The target is YedF, a bacterial sulfurtransferase-like protein of selenium metabolism, and the binder is a nanobody. Every structure here is computed, and every verdict on binding comes from a prediction about the interface, not a measurement.

Target sequence: MPMPDSETVLLIPRYGMGNAEPDLQLKVMSTYLKLLDENNLLPAIICFYTEGVKLTVEGSPVLDVLQSLEAKGVRIIVCVNCLTYYDLSDKFRVGIECGLTDIIEAQWHASKVLSL

Starting design: EVQLVESGGGLVRAGGSLRLSCAASLRPSRRYSYNYGWFRQDPGKEREFVAAISFLGYETSYPDSVKGRFTISKDNARNAVYLQMNNLKPEDTAVYYCAVGRRRRMSADNVDYWGQGTQVTVSS

This is the structural model for those sequences.
Amino acid sequence: MPMPDSETVLLIPRYGMGNAEPDLQLKVMSTYLKLLDENNLLPAIICFYTEGVKLTVEGSPVLDVLQSLEAKGVRIIVCVNCLTYYDLSDKFRVGIECGLTDIIEAQWHASKVLSL
Amino acid sequence: EVQLVESGGGLVRAGGSLRLSCAASLRPSRRYSYNYGWFRQDPGKEREFVAAISFLGYETSYPDSVKGRFTISKDNARNAVYLQMNNLKPEDTAVYYCAVGRRRRMSADNVDYWGQGTQVTVSS
């Protein structure tokens, strides 16, 4: 099944952006997402997997911005096996649970993939 | 917010085939995407999971009772989901419901929207 008109897919594998102290990683990730939302720089899909799924659950500092992006048509897909691994399934709050096959297909058919 | 309309139910002889369709209207929920499923129900019993397909369409799941006989598929252009049912048995007789939700493993408890249902009757 082809990707619907997707140009950009973002991959978020961490509870933060880049390699640095955890609080800096999280601050930069939060700012990045807020700036995407504020400037309407909208990827077609954002994929969360491994530690990144922690950003989609209750208590995450970016839930409001992710919900705003979703309301603007950004598709947010979240690795279900990763949520299960961290025992976070009951705390899942934004996006759609998907398997790794859906994440691979999103990456493979994107015109541009940015891994944060 | 989402309306689901099933079609394709009917009467069929055991061993036969039937194809169910589910057309989804996404107003005003057009900003939300869903995993899709089919459930079925005998009178007086809980709705039984029959099939699910992921949002992008690349992952499917089935219980052992229908695996190999039933196939779920999607047409994203039409916002439609299908259930191809082959080698039907009298025990497949039920009302079949289209369903959508955000969880990967669908159950009656986590479905966000249900269709009205379509009757499938399998005669010997």

Numbering runs sequentially along each chain, with no antibody scheme. The nanobody's CDR3 lies along the target strand carrying I96 and E97, held there by binder residues R102, R103 and R104. CDR2 meets the target helix carrying D102 and E105, while its F55 rests on the target's R75, I77 and I96. From CDR1, S33 and N35 also reach the I96–E97 strand. This is our first working design, the best so far, on which each mutant is built and against which it is judged.

## Mutant 1: position 103

Problem: How does R to Y at position 103 alter the predicted interaction?

Solution: It is greatly diminished. In CDR3, R103 forms a salt bridge with the target's E97, hydrogen-bonds to the S89 backbone and leans on F92. The tyrosine mutant has no reliable pose, probably because a neutral ring cannot replace that long, charged reach.

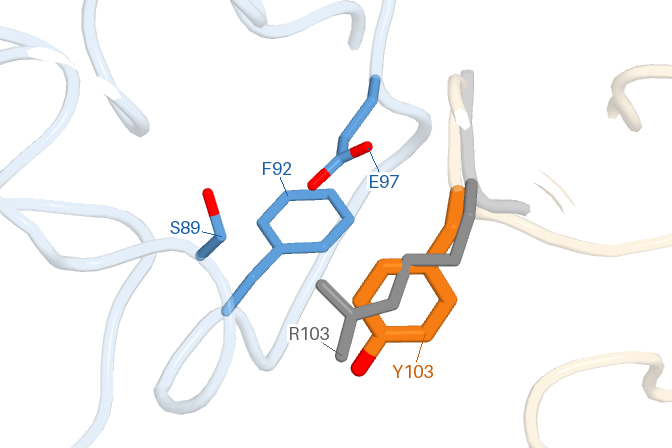
R to Y at binder position 103, with the old side chain gray, the new one orange and target residues S89, F92 and E97 blue. In every panel, a dashed line is a polar contact in that particular model; some don't hold up in repeat predictions, and the text doesn't count them.

## Mutant 2: positions 54 and 58

Problem: Say we engineer S to R at position 54 and Y to N at position 58. Gain, loss or no real change?

Solution: A large predicted loss. Both CDR2 residues hydrogen-bond to the target's D102, and Y58 also lies against E105. The mutant cannot be placed with confidence, and the pair does not tell us which mutation is responsible.

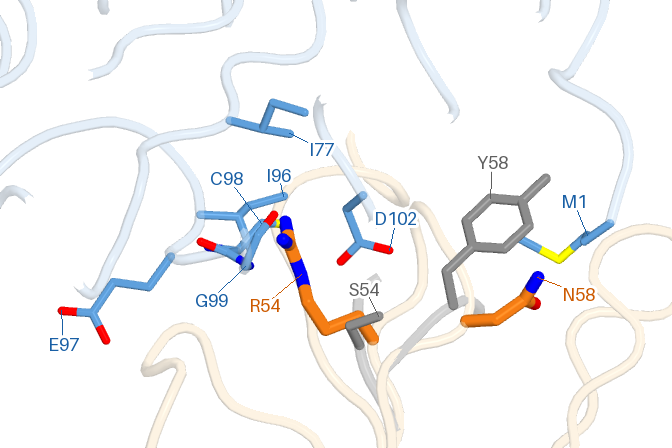
S to R at position 54 and Y to N at position 58, laid onto the earlier design's pose, near target residues including I77, I96 and D102.

## Mutant 3: position 54

Problem: Is predicted binding diminished by S to N at position 54?

Solution: Yes, sharply. Serine's hydroxyl bonds to the target's D102. Asparagine can donate hydrogen bonds too, yet no convincing pose emerges, suggesting that size and geometry matter here.

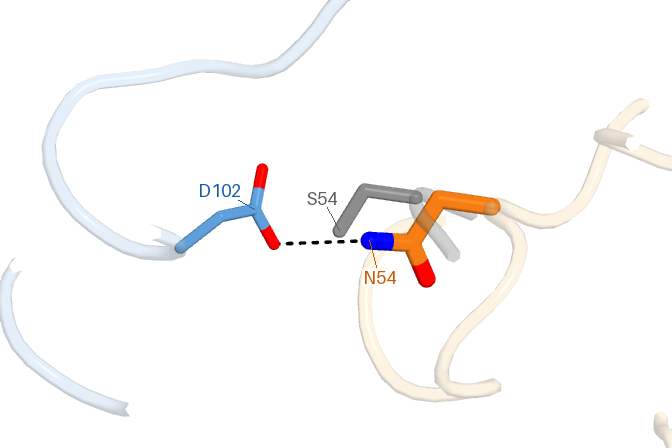
S to N at position 54, beside target D102.

## Mutant 4: positions 55 and 105

Problem: We could order F to Y at position 55 with R to E at position 105. Is it expected to bind better or worse?

Solution: Neither; it is about the same. Tyrosine covers the target's R75, I77 and I96 just as phenylalanine does. The binder's R105 only grazes the target's E97, and glutamate makes no lasting contact, so this charge reversal seems too peripheral to matter. The working design stays.

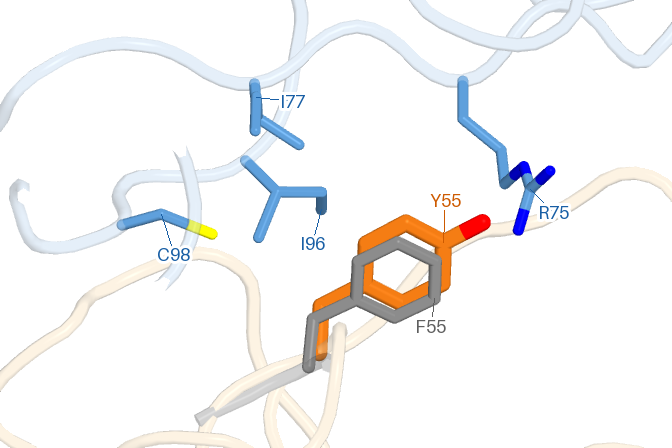
F to Y at position 55, with target R75, I77, I96 and C98.

## Mutant 5: positions 33 and 56

Problem: What is the effect of S to K at position 33 with L to Q at position 56?

Solution: Unfavourable: predicted binding suffers. The binder's S33 sits against the target's I96, and L56 against D102. The mutant's pose is uncertain. A long lysine may crowd the strand, or glutamine may pack less well than leucine; we cannot separate the two.

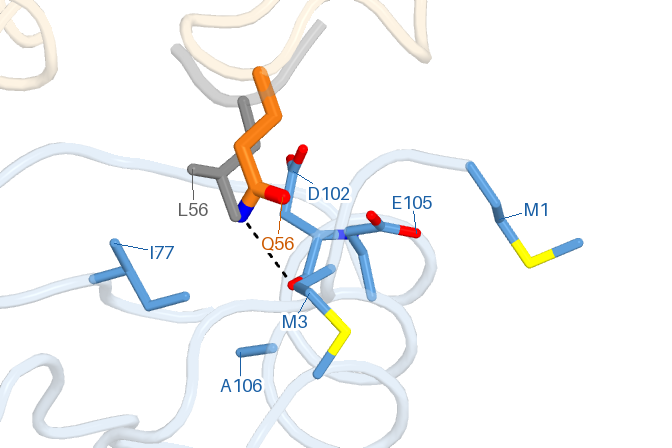
L to Q at position 56, near target residues including I77, D102, E105 and A106.

## Mutant 6: position 32

Problem: Would Y to N at position 32 be preferred over the working design?

Solution: Yes, it is predicted to bind better. Neither side chain at this CDR1 position holds a steady contact with the target, so contacts do not explain the gain. Asparagine may simply suit the loop's shape. This mutant becomes the working design.

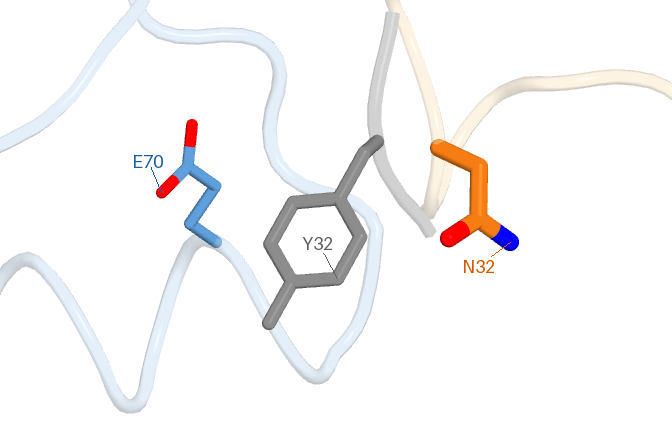
Y to N at position 32, near target E70.

## Mutant 7: positions 30 and 59

Problem: How do R to Y at position 30 and E to S at position 59 alter the interaction?

Solution: The modelled interaction is diminished. Tyrosine reaches the target's A71, where arginine had no steady partner. But E59 hydrogen-bonds to the backbone of target G99 and T101 and to T101's side chain, and the shorter serine loses all of this.

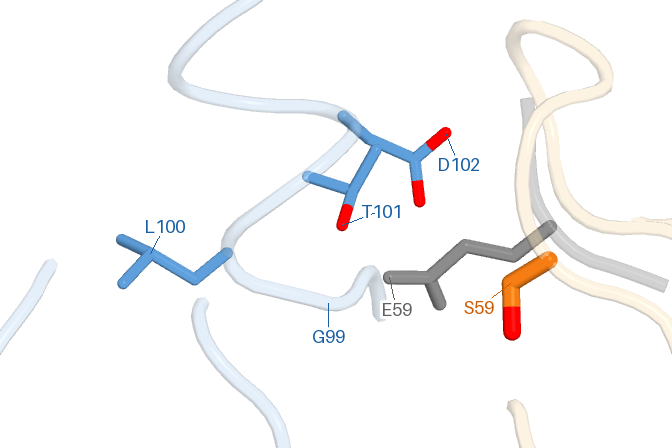
E to S at position 59, with target G99, L100, T101 and D102.

## Mutant 8: position 59

Problem: Say we make E to S at position 59 alone. Gain, loss or no real change?

Solution: A predicted loss. Serine only brushes the target's D102, and the binder's Y58 loses its hold on that residue too. In this design, glutamate's hydrogen bonds appear to outweigh the cost of placing its negative charge near D102.

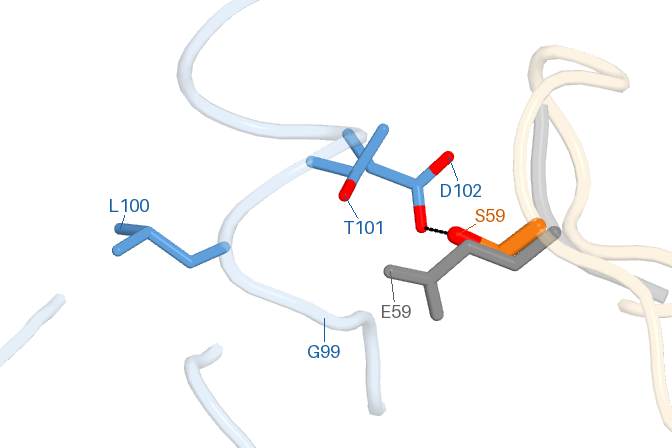
The lone mutation E to S at position 59, beside target G99 through D102.

## Mutant 9: position 54

Problem: Is predicted binding diminished by S to A at position 54?

Solution: Yes. Without the hydroxyl, the bond to target D102 disappears, and binder Y58 stops packing there. Alanine does less harm than asparagine did earlier, which suggests a tight space best filled by a small hydrogen-bond donor.

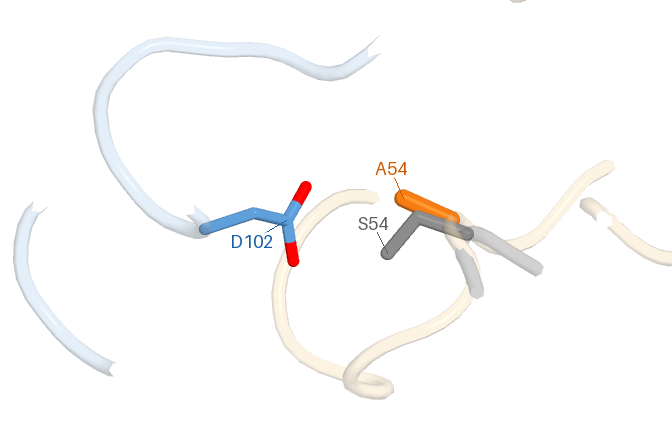
S to A at position 54, beside target D102.

## Mutant 10: position 102

Problem: If we order R to Y at position 102, should we expect better or worse binding?

Solution: Much worse. In the working design, the binder's R102 forms a salt bridge with target E70, bonds to the G95 backbone and pairs backbone to backbone with E97. Tyrosine yields no trustworthy pose, plausibly because it lacks arginine's charge and flexibility.

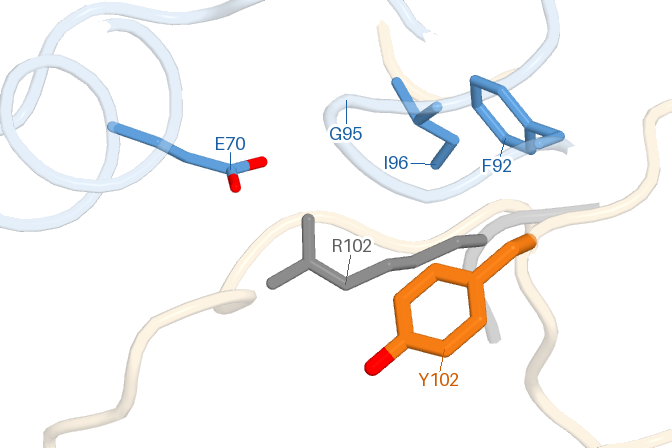
R to Y at position 102, with target E70, F92, G95 and I96.

## Mutant 11: position 57

Problem: What is the effect of G to L at position 57?

Solution: Strongly unfavourable: predicted binding falls, and no pose is dependable. The binder's G57 hardly meets target D102, but it sits among CDR2 residues that do. Leucine may crowd the helix or disturb a turn that needs glycine's backbone freedom.

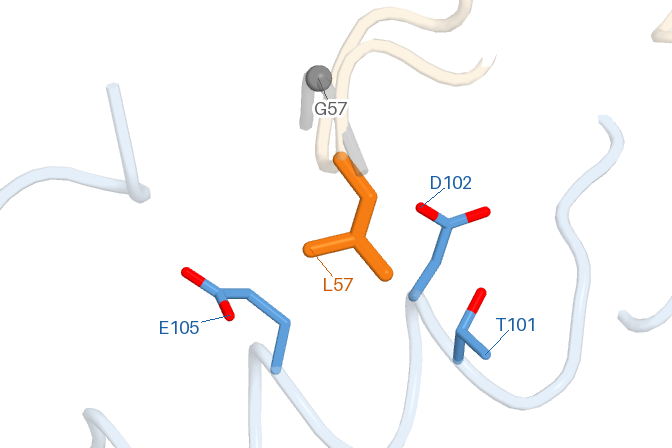
G to L at position 57, near target T101, D102 and E105.

## Mutant 12: position 102

Problem: Would R to F at position 102 be preferred?

Solution: No, the working design is predicted to bind better. Phenylalanine keeps the backbone pairing with target E97 but loses the links to E70 and G95, and binder R103 slips off F92. The binder's R31 and N32 gain hydrogen bonds to the target backbone, apparently too little compensation. Both aromatic replacements thus point to the value of arginine's charged tip.

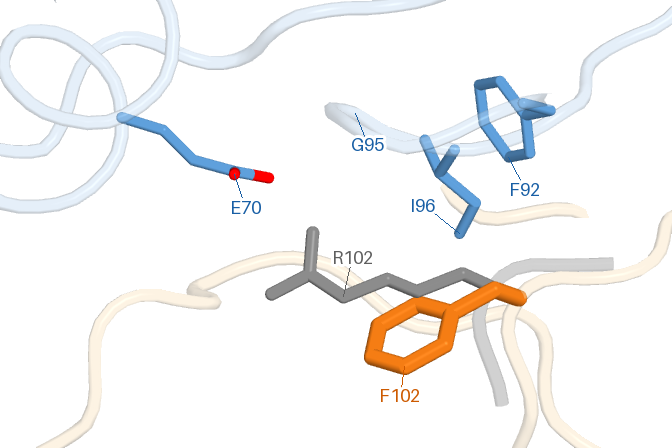
R to F at position 102, with target E70, F92, G95 and I96.

## Mutant 13: position 34

Problem: How does Y to L at position 34 alter the interaction?

Solution: It is predicted to weaken. Either side chain only skims the target's I96, yet with leucine the binder's Y58 loses its contacts with target D102. The tyrosine may act indirectly, supporting the binding loops.

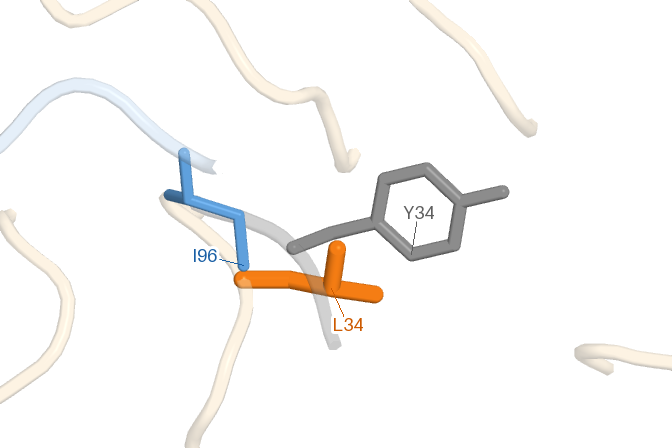
Y to L at position 34, near target I96.

## Mutant 14: positions 54 and 103

Problem: Say we combine S to N at position 54 with R to L at position 103. Gain, loss or no real change?

Solution: A large predicted loss, with no settled pose. Leucine cannot make arginine's salt bridge to target E97. However, asparagine at 54, beside target D102, was already very damaging alone, so leucine's share is unknown.

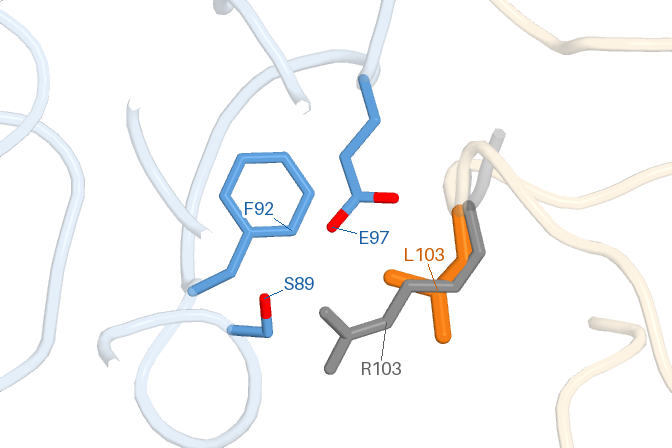
R to L at position 103, laid onto the earlier design's pose, with target S89, F92 and E97.

## Mutant 15: positions 30 and 58

Problem: Is predicted binding diminished by R to Y at position 30 with Y to N at position 58?

Solution: Yes. The new Y30 only grazes target E70 and A71. N58 touches target T101 and bonds to D102, but gives up tyrosine's packing on D102 and E105. Binder R104 gains a salt bridge to D102, while E59 loses its bonds to the G99 and T101 backbone. The trade looks poor, though neither mutation is tested alone.

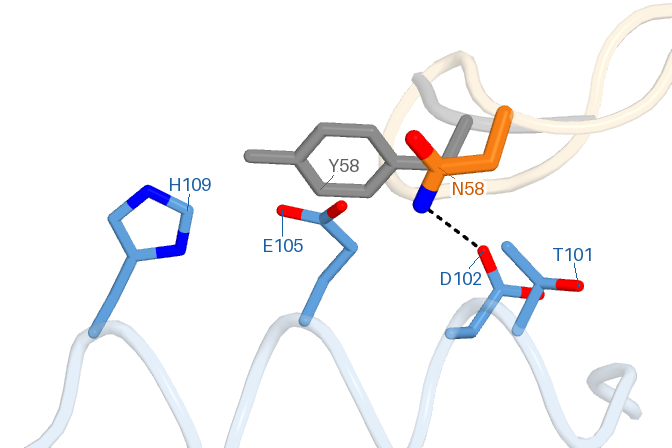
Y to N at position 58, with target T101, D102, E105 and H109.

## Mutant 16: position 55

Problem: We could order F to G at position 55. Is it expected to bind better or worse?

Solution: Better. Glycine gives up the ring's packing on target R75, I77 and I96, but other binder residues take over: N32 meets R75, L56 meets I77 and N35 meets I96. A ring here, whether phenylalanine or tyrosine, may hold these neighbours away from the surface. The mutation is carried forward alongside N32.

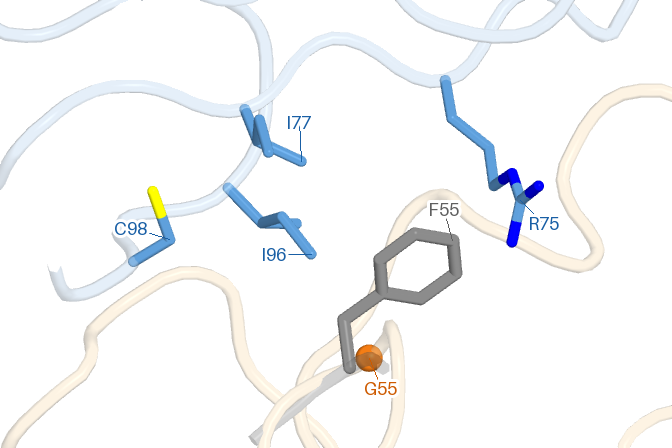
F to G at position 55, with target R75, I77, I96 and C98.

## Mutant 17: positions 29 and 59

Problem: What is the effect of S to D at position 29 with E to S at position 59?

Solution: Favourable: predicted binding improves, and both mutations join the working design. D29 still rests on target A71, though without serine's hydrogen bond. Elsewhere in CDR1, R31 and N32 now bond to the backbone of target K72 and G73, and S33 to E70.

S59 gives up glutamate's contacts with target G99 and T101, but removes a like charge near D102 and bonds to it through its own backbone. Binder Y58 lets go of D102, and R103 of F92. Since serine at 59 hurt earlier, its success here may depend on D29, G55 or both. Neither new mutation can take the credit alone.

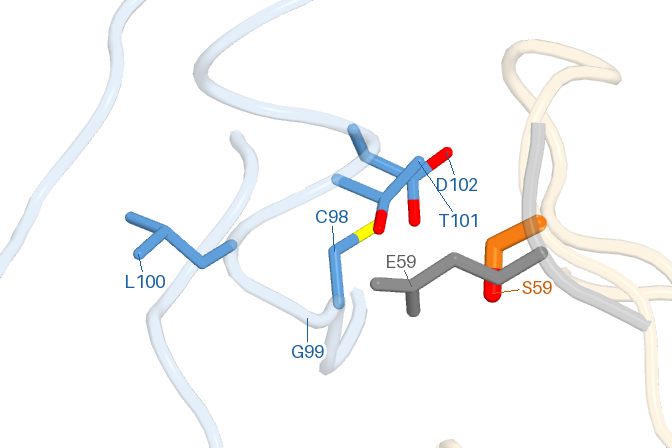
E to S at position 59, with target C98 through D102.

## Mutant 18: position 34

Problem: Would Y to L at position 34 be preferred over the current working design?

Solution: No, the working design is predicted to bind far better. Contact with target I96 remains marginal, but binder R31 and N32 lose their bonds to the K72 and G73 backbone. Again the damage appears elsewhere, consistent with Y34 bracing the loops.

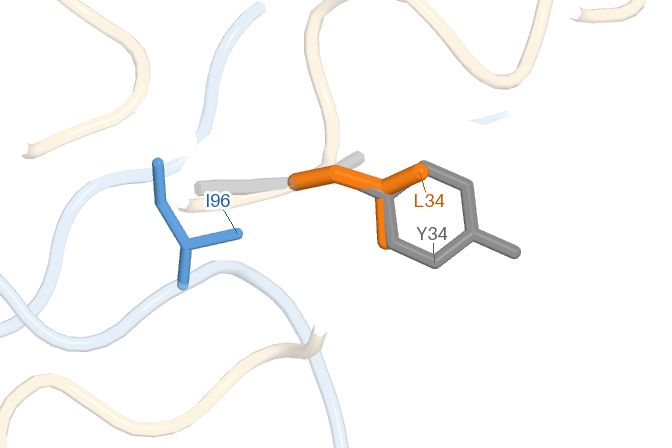
Y to L at position 34 in the updated design, near target I96.

## The final design

The best design is mutant 17, carrying S to D at position 29, Y to N at 32, F to G at 55 and E to S at 59. Its modelled interface is confident, and it is predicted to bind far better than the start.

Final sequence: EVQLVESGGGLVRAGGSLRLSCAASLRPDRRNSYNYGWFRQDPGKEREFVAAISGLGYSTSYPDSVKGRFTISKDNARNAVYLQMNNLKPEDTAVYYCAVGRRRRMSADNVDYWGQGTQVTVSS

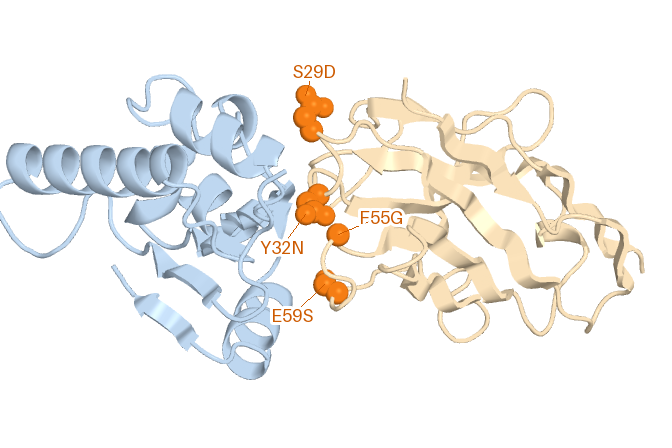
The final complex, with the target pale blue, the binder pale orange and the side chains that differ from the start as orange spheres.

## What YedF wants

The predictions favour a CDR3 that pairs with the target's E97 backbone and offers long, positive side chains: binder R102 for target E70, and R103 for E97. Beside them, R104 packs against target V80, E97 and C98.

In CDR2, they favour a small hydroxyl at 54 for target D102, and glycine at 55 and 57. Hydrophobic L56 covers target I45, R75 and I77, while aromatic Y58 lies on E105 and H109. Position 59 depends on context: glutamate is preferred early, and serine succeeds only in the design with D29 and G55.

In CDR1, they favour polar residues at 31 to 33 bonding along target E70 to R75, N35 on the I96–E97 strand, and tyrosine at 34 despite its slight contact. They argue against aromatics at binder positions 102 and 103, extra bulk at 54 and 57, losing the hydroxyl at 54, and leucine at 34.